# A Helical Minibinder Against SufBD

An arginine projected from a helix of the SufBD protein into the middle of the binding site, with tyrosines toward one end and a short polar loop toward the other. An 84-residue minibinder lay across this surface, meeting it mainly through its second and third helices.

Target sequence: MINEESVEMLVRQLRSPNNKVAYCALKSLVEASGQSDEVYHYMDTFIEMMSDQNSYVRTRGLTLIACNARWDEAGKIEKIIDEYLEHVTDEKPITARQCVKALAQVAEEKPQLTARISDALRHADLSKYTDSMRPLVQGDICDVLLTLNSLK

Starting binder sequence: METKKEFLRRMKREIREALRVVDDEEFKFQLKTYMDAVELKEKKDEDDDWSKKDSLDLAELEKDFKELVKEIKEEEKEKEKEKQ

A model of the two together, with the target as the first chain:
């Protein structure tokens, strides 16, 4: 379905100032990631996106890393897992929620990371979030910890 | 002056209205997050008095929500232009 030239264009579109274009590209890349390793070849780009000033771009990067975990035989995720886990307390709580939810998928595909992920979730310092947002992130963390325990 | 309960009820109404017209899942996730925040605040707070901390926290929440609504409206204007 998607060829190498199409994937390259979609990856460039992830940073489009037009949110609709960027979101449509994300959806296409997530779907393609379930079918083959073609999108995985851009993993270094997704890793770079985690540090973007735009929280939408950070969230897209976190999502694409997780959905390509199944293809990561080279162990790129293991090398950057500490950077990924920093986003459990992302400056934007909405991005933190997405990171926490994505970590269930990472642990499912990489069981050797489950202990590191669980430790980071248990020790996450949420004190910087407002009273309105802190319980939401905490609730997501609790839900994922339960999921990780059930995988054992 | 708007009470805290009236504010939270108004926020819920406005978030629901935005959810009815949005088809973008990134926007929907953000709107649902704001709804979750408002609903949790309703459950926890028995007191209708505004504290200084509540005023700052909820004003920031409303500001962020209003910016999201503005972004949604701008994308809806783009869709109307494309139909013409």
């Amino acid at each position: 379905m998607i060829n190498e030239e199409s994937v390259e264009m979609l990856v460039r579109q992830l940073r489009s100032p037009n949110n609709k274009v960027a979101y449509c590209a994300l959806k296409s890349l997530v779907e393609a990631s379930g079918q083959s390793d073609e999108v995985y070849h851009y993993m270094d780009t997704f890793i770079e996106m985690m540090s973007d000033q735009n929280s939408y771009v950070r969230t897209r990067g976190l999502t694409l890393i997780a959905c390509n975990a199944r293809w990561d035989e080279a162990g790129k995720i293991e090398k950057i897992i500490d950077e990924y886990l920093e986003h459990v307390t992302d400056e934007k709580p909405i991005t933190a929620r997405q990171c926490v939810k994505a970590l269930a998928q990472v642990a499912e595909e990489k069981p050797q990371l489950t202990a590191r992920i669980s430790d980071a979730l248990r020790h996450a310092d949420l004190s910087k979030y407002t009273d309105s947002m802190r319980p939401l992130v905490q609730g997501d963390i609790c839900d994922v910890l339960l999921t990780l325990n059930s995988l054992k | 002056m708007e009470t805290k309960k009236e504010f939270l009820r108004r926020m819920k109404r406005e978030i629901r209205e935005a959810l009815r017209v949005v088809d973008d899942e990134e926007f929907k996730f953000q709107l649902k997050t704001y709804m979750d925040a408002v609903e949790l605040k309703e459950k926890k707070d028995e007191d209708d008095d505004w504290s200084k901390k509540d005023s700052l926290d909820l004003a920031e929440l409303e500001k962020d929500f209003k910016e999201l609504v503005k972004e949604i409206k701008e994308e809806e204007k783009e869709k109307e232009k494309e139909k013409q």

All structures and binding effects described here were computed, and none was measured. Each trial altered the binder in the best design so far, and its substitutions were carried forward only if predicted binding improved.

## The flank bearing the target's Tyr56 and Tyr23

In the first trial, predicted binding improved with asparagine in place of Gln30, and the substitution was kept. Glutamine, in the second helix, had hydrogen-bonded to the target's Tyr56 and rested against both that ring and Ile94. The shorter amide preserved the bond and the Ile94 contact, while the binder's Glu26 and Phe27 gained contacts with the target's Tyr56 and Asn19, respectively. Removing a methylene may have let the helix settle closer.

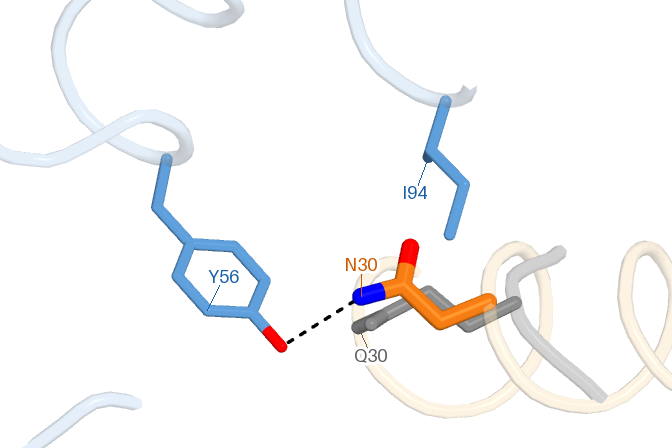
Asparagine (orange) in place of the binder's Gln30 (gray), with the target's Tyr56 and Ile94 in blue. In every panel, a dashed line is a polar contact in that particular model; the description keeps to bonds found in a majority of the models.

When phenylalanine in place of Glu25 was combined with tyrosine in place of Lys44, the interaction was expected to weaken. At the start of the second helix, phenylalanine leaned on the target's Tyr23 just as glutamate had. At the far end, tyrosine lost the lysine's faint contact with the target's Pro135. Neither ring found a new partner, and the binder's Glu75 lost a hydrogen bond to the backbone of the target's Lys20.

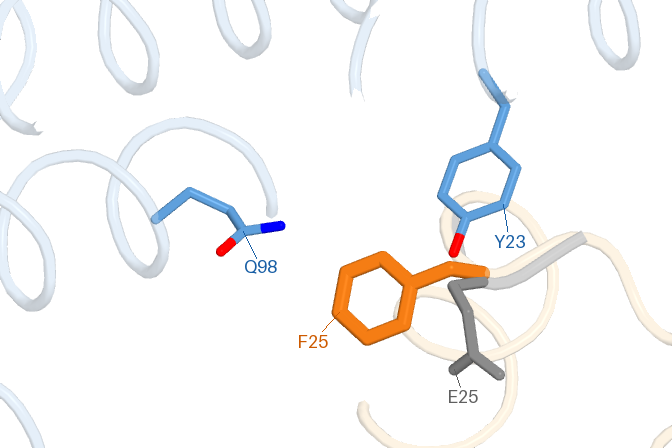
Phenylalanine in place of the binder's Glu25, near the target's Tyr23 and Gln98.

Next to the best design so far, a variant with glutamate in place of Arg16 was predicted to bind about equally well. Neither side chain made lasting contact with the target from this position in the first helix, which probably explains why reversing the charge mattered so little.

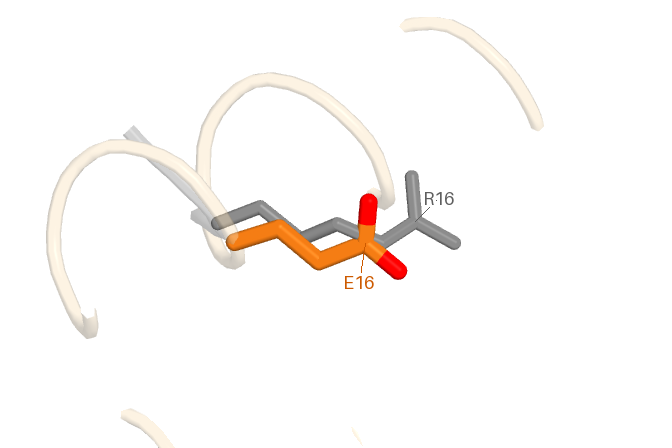
Glutamate in place of the binder's Arg16, with no target residue close enough to be drawn.

Modelled binding fell after the introduction of glutamine in place of Phe27 and methionine in place of Leu68. The phenyl ring had lain against the target's Asn19 and Tyr56, which glutamine only brushed. Methionine, in the third helix, stayed as marginal to Tyr56 as leucine had been. Lost aromatic packing was the likelier cause, though the substitutions were not tested separately.

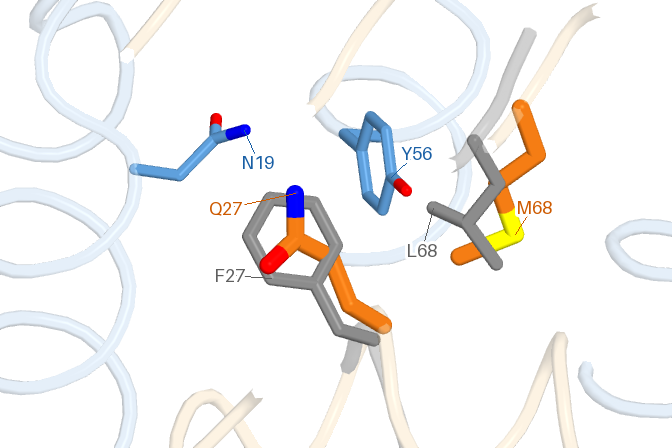
Glutamine in place of the binder's Phe27 and methionine in place of its Leu68, beside the target's Asn19 and Tyr56.

With threonine in place of Asp24, the interaction was expected to persist essentially unchanged. From the loop before the second helix, aspartate had touched the target's Tyr23. Threonine did the same and also reached the target's Lys20, without evident benefit in this design.

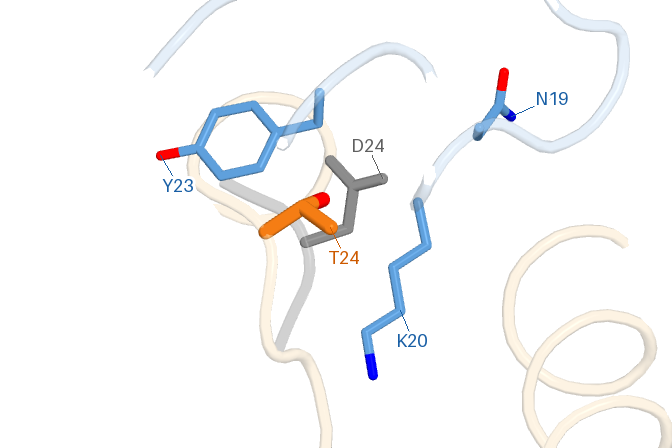
Threonine in place of the binder's Asp24, near the target's Asn19, Lys20 and Tyr23.

## Polar partners along the site

Compared with the best design so far, the variant with phenylalanine in place of Tyr34 and serine in place of Asp57 was predicted to bind far worse. Phenylalanine preserved the tyrosine's contacts with the target's Ile94 and Met133. Asp57, in the third helix, had hydrogen-bonded to Thr130 and Ser132 in the target's loop, including the Ser132 backbone, whereas serine merely touched Thr130. The contacts pointed to a side chain too short to hold the loop, although the missing tyrosine hydroxyl could also have mattered.

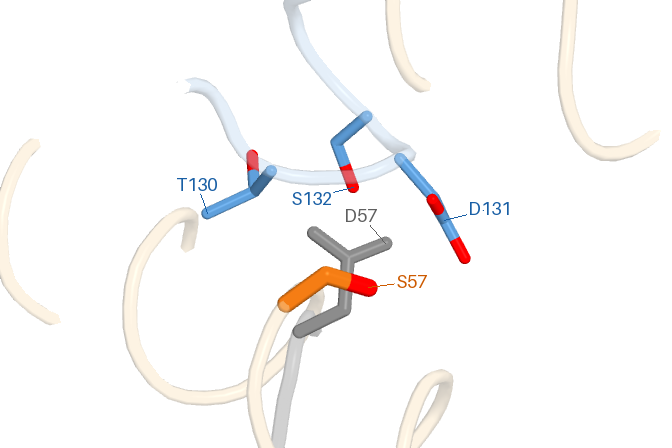
Serine in place of the binder's Asp57, facing the target's Thr130, Asp131 and Ser132.

Predicted binding declined with glycine in place of Asp36. This aspartate, midway along the second helix, had formed a salt bridge with the target's central arginine, Arg97, and packed against its Leu136. Glycine lost the bridge and most of the packing, and the binder's Asp57 loosened its hold on the target's Ser132. The missing counter-charge was a plausible cause, perhaps compounded by glycine's poor helix propensity.

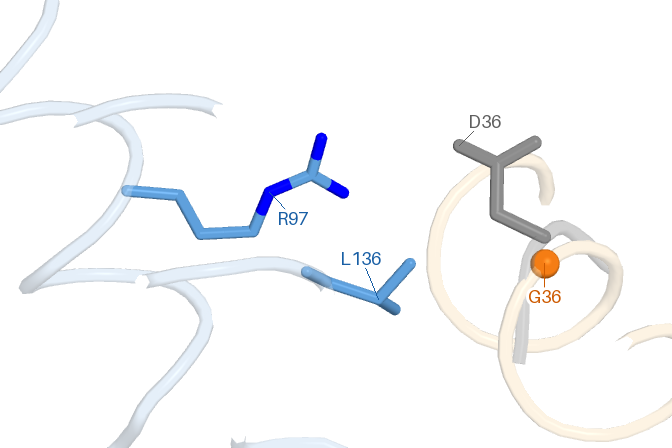
Glycine in place of the binder's Asp36, opposite the target's Arg97 and Leu136.

When arginine in place of Asp24 was paired with tryptophan in place of Glu26, binding was expected to weaken greatly. Both acids had touched the target's Tyr23, and Glu26 had also met its Tyr56 and paired with its Arg60. The variant could not be placed reliably on the target, so its contacts were unknown. Added bulk and positive charge near the target's Lys20 and Arg60 offered only a possible explanation.

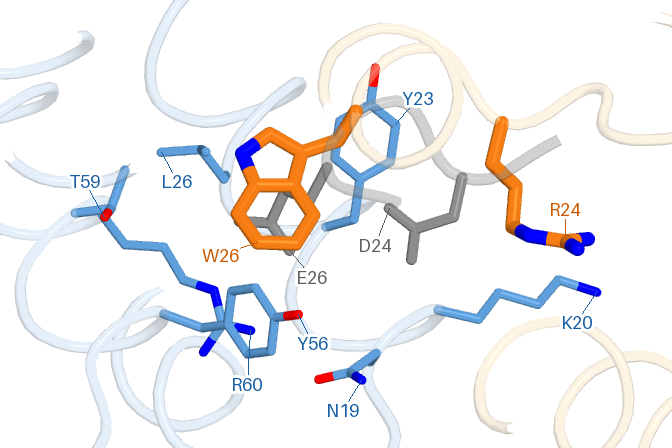
Arginine in place of the binder's Asp24 and tryptophan in place of its Glu26, with target residues including Lys20, Tyr23, Tyr56 and Arg60.

Against the best design so far, a variant with serine in place of Asp36 and asparagine in place of Asp57 had much weaker predicted binding. Serine still touched the target's Leu136 but could not form a salt bridge with Arg97. Asparagine, despite its similar shape, lost the aspartate's hydrogen bonds to the target's loop and only rested on Thr130. Either loss could have contributed.

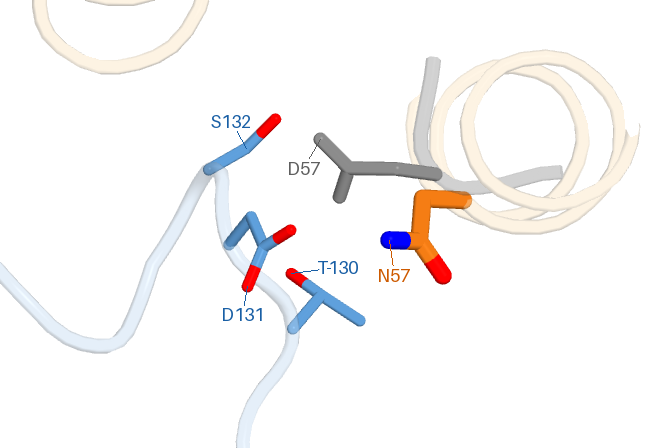
Asparagine in place of the binder's Asp57, beside the target's Thr130, Asp131 and Ser132.

## The edges of the interface

Computed binding improved with tryptophan in place of Lys41 and glutamine in place of Glu71, and both were carried forward. Lys41, late in the second helix, had lacked a stable partner, but tryptophan, whose ring NH is a donor, hydrogen-bonded to the target's Ser132. In the third helix, glutamine bonded to the target's Tyr56, which Glu71 had by then only grazed. The binder's Asp57 also gained a bond to the backbone of the target's Asp131. The benefit could not be assigned to either substitution alone.

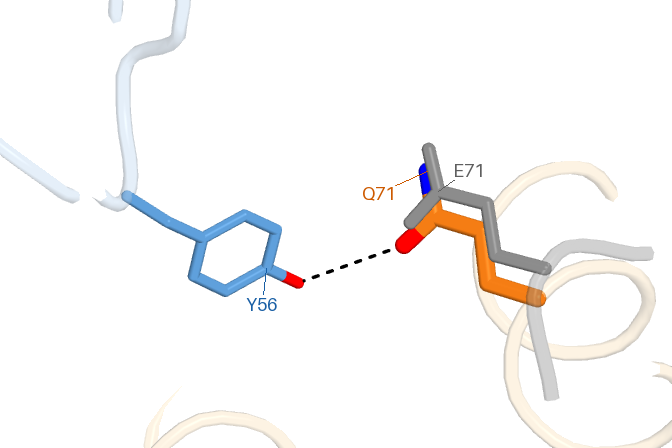
Glutamine in place of the binder's Glu71, next to the target's Tyr56.

When serine in place of Glu26 was applied with isoleucine in place of Glu82, the interaction was expected to stay about the same. Serine kept contact with the target's Tyr23 but gave up Tyr56 and the salt bridge to Arg60. Isoleucine, near the binder's C-terminus, abandoned a salt bridge to the target's Lys20. These peripheral ion pairs may have been worth little, or a new hydrogen bond from the binder's Asp24 to the target's Asn19 may have compensated.

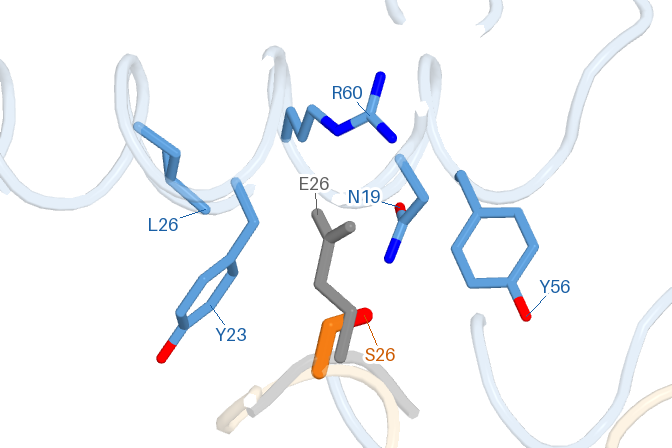
Serine in place of the binder's Glu26, with target residues including Tyr23, Tyr56 and Arg60.

## Around the target's Arg97 and the Ser132 loop

Relative to the best design so far, the variant with isoleucine in place of Ala37 was predicted to bind far worse. Alanine's methyl group had sat against the target's Ser132. Isoleucine reached the target's Met133 and Leu136 as well, but the binder's Tyr34 and Leu61 lost their respective contacts with Met133 and Ser132, and its Gln71 lost the bond to Tyr56. The branched side chain apparently wedged the surfaces apart.

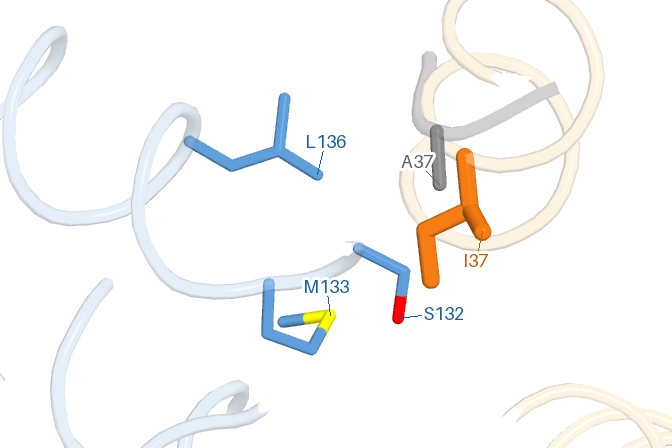
Isoleucine in place of the binder's Ala37, against the target's Ser132, Met133 and Leu136.

Predicted binding dropped sharply with glutamine in place of Phe29. The ring, in the second helix, had nestled among the target's Ile94, Arg97, Gln98 and Lys101, while glutamine retained only a slight touch on Gln98. The long aliphatic stems of polar residues can line a hydrophobic recess, and a flexible amide seemed a poor way to fill this one.

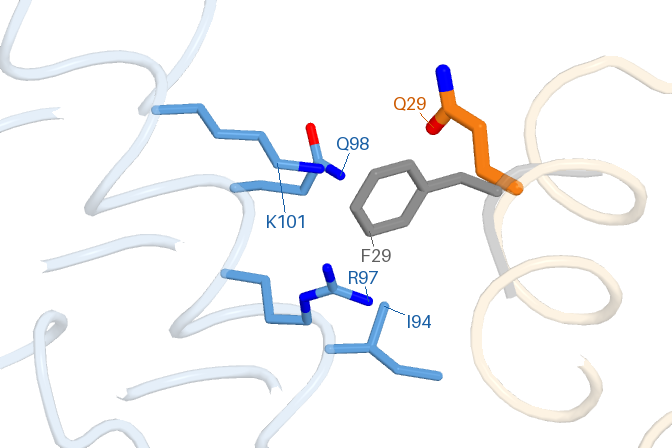
Glutamine in place of the binder's Phe29, among the target's Ile94, Arg97, Gln98 and Lys101.

With histidine in place of both Lys53 and Asp57, the interaction was expected to remain much as it was. His53 replaced a salt bridge to the target's Asp131 with a hydrogen bond. His57 lost the bonds to the target's Ser132, but kept the one to the Asp131 backbone and removed a negative charge from beside that acid. Aspartate was thus replaceable in this setting, perhaps because histidine still engaged the loop and the binder's Trp41 was now available to Ser132.

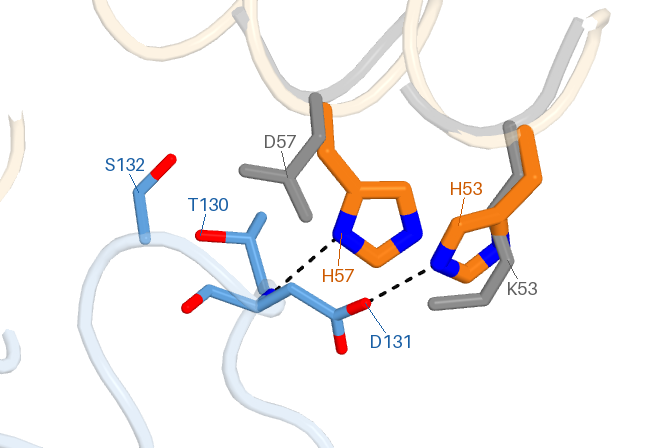
Histidine in place of the binder's Lys53 and Asp57, along the target's Thr130, Asp131 and Ser132.

Beside the best design so far, a variant with tyrosine in place of Asp36 was modelled as binding far more weakly. The ring maintained contact with the target's Leu136, but the salt bridge to Arg97 disappeared. Glycine, serine and tyrosine had all forfeited that bridge, suggesting that charge mattered here more than size.

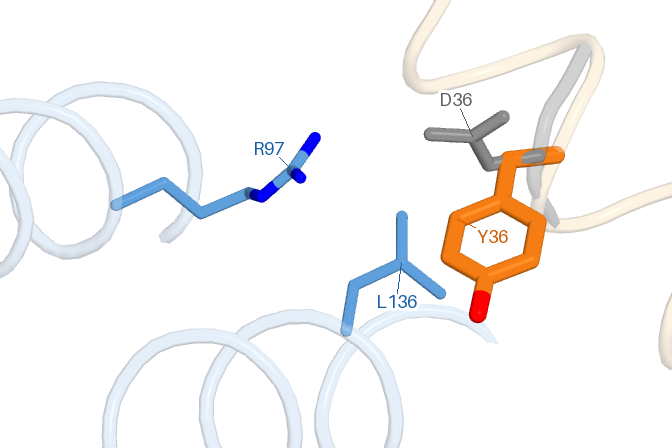
Tyrosine in place of the binder's Asp36, near the target's Arg97 and Leu136.

Predicted binding fell steeply with methionine in place of Thr33 and isoleucine in place of Gln71. Threonine had fitted against the target's Ile94 and Met133 while hydrogen-bonding to Arg97, and glutamine had bonded to its Tyr56. Neither replacement offered a comparable polar group, and methionine may have crowded the center. No dependable arrangement of the complex emerged, so the cause remained uncertain.

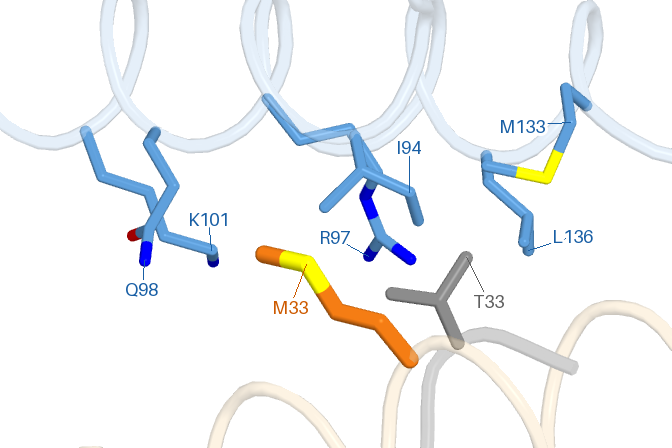
Methionine in place of the binder's Thr33, with target residues including Ile94, Arg97 and Met133.

## The target's Asn19 and its neighbors

When threonine in place of Asp24 was combined with glycine in place of Ala59, binding was expected to strengthen, and both were retained. Where aspartate had rested on the target's Tyr23, threonine also touched Lys20 and hydrogen-bonded to Asn19. The binder's Asp23 gained a salt bridge to Lys20 and its Glu26 a bond to Asn19, although its Gln71 released the target's Tyr56. Position 59, in the third helix, had no lasting target contact before or after. Since threonine alone had been neutral earlier, the gain may have depended on the glycine or on the intervening substitutions.

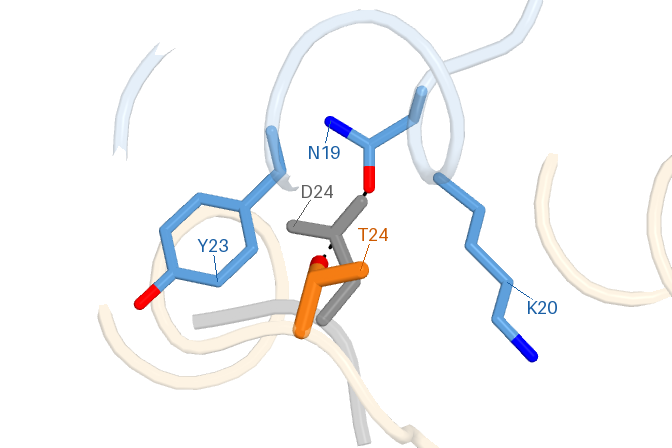
Threonine in place of the binder's Asp24, beside the target's Asn19, Lys20 and Tyr23.

Next to the best design so far, the variant with tyrosine in place of Glu26 and leucine in place of Phe27 was predicted to bind worse. Tyrosine lay against the target's Asn19, Tyr23 and Tyr56 but lost glutamate's bond to Asn19 and its bridge to Arg60. Leucine lost the phenyl ring's contacts with Asn19 and Tyr56. The binder's Thr24 and Asn30 also lost their hydrogen bonds, though Gln71 regained its own. Because the Arg60 bridge had proved expendable before, the loss of Phe27 was the stronger suspect.

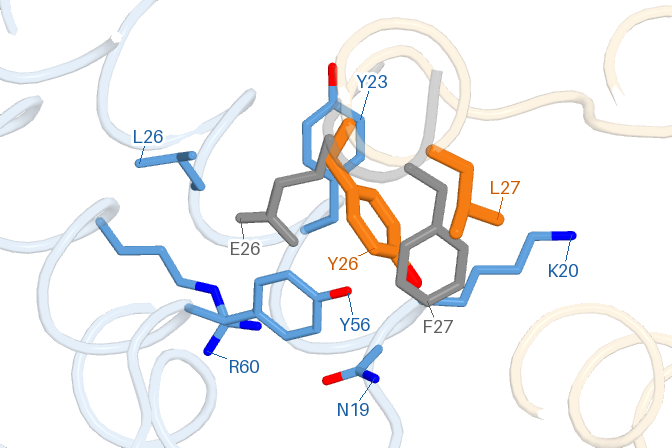
Tyrosine in place of the binder's Glu26 and leucine in place of its Phe27, with target residues including Asn19, Tyr23, Tyr56 and Arg60.

## The whole interface

The best design overall carried Thr24, Asn30, Trp41, Gly59 and Gln71. It was predicted to bind far better than the starting design, through a confidently modelled interface.

Final binder sequence: METKKEFLRRMKREIREALRVVDTEEFKFNLKTYMDAVELWEKKDEDDDWSKKDSLDLGELEKDFKELVKQIKEEEKEKEKEKQ

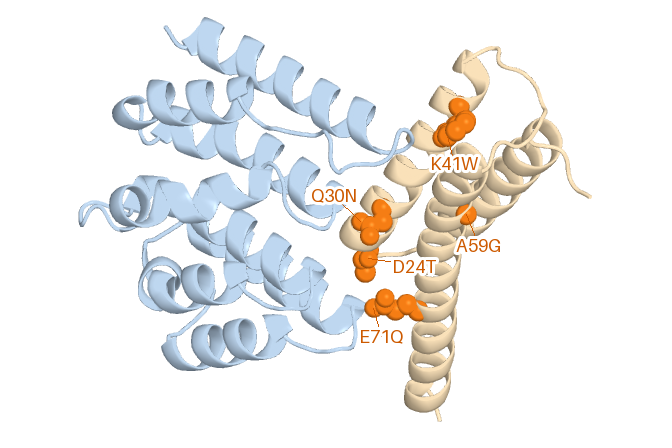
The final complex, with the target in pale blue, the binder in pale orange and the side chains that differ from the start as orange spheres.

The predictions favored a second helix closely fitted around the target's Arg97. The clearest preferences, from single substitutions, were for an aromatic ring at binder position 29, an acid at 36, a small side chain at 37, and asparagine over glutamine at 30 to meet the target's Tyr56.

Paired substitutions gave less certain support to the binder's Phe27 against the target's Asn19 and Tyr56, to compact, polar Thr33 beside Arg97, and to a residue at 57 that hydrogen-bonds to the target's loop. Trp41 and Gln71 were favored together, as were Thr24 and Gly59, while the outer salt bridges appeared negotiable. The changes to avoid, by these predictions, were neutralizing Asp36, crowding position 37 and giving up the ring at 29, and probably also losing the ring at 27 or placing bulky side chains at 26 or 33.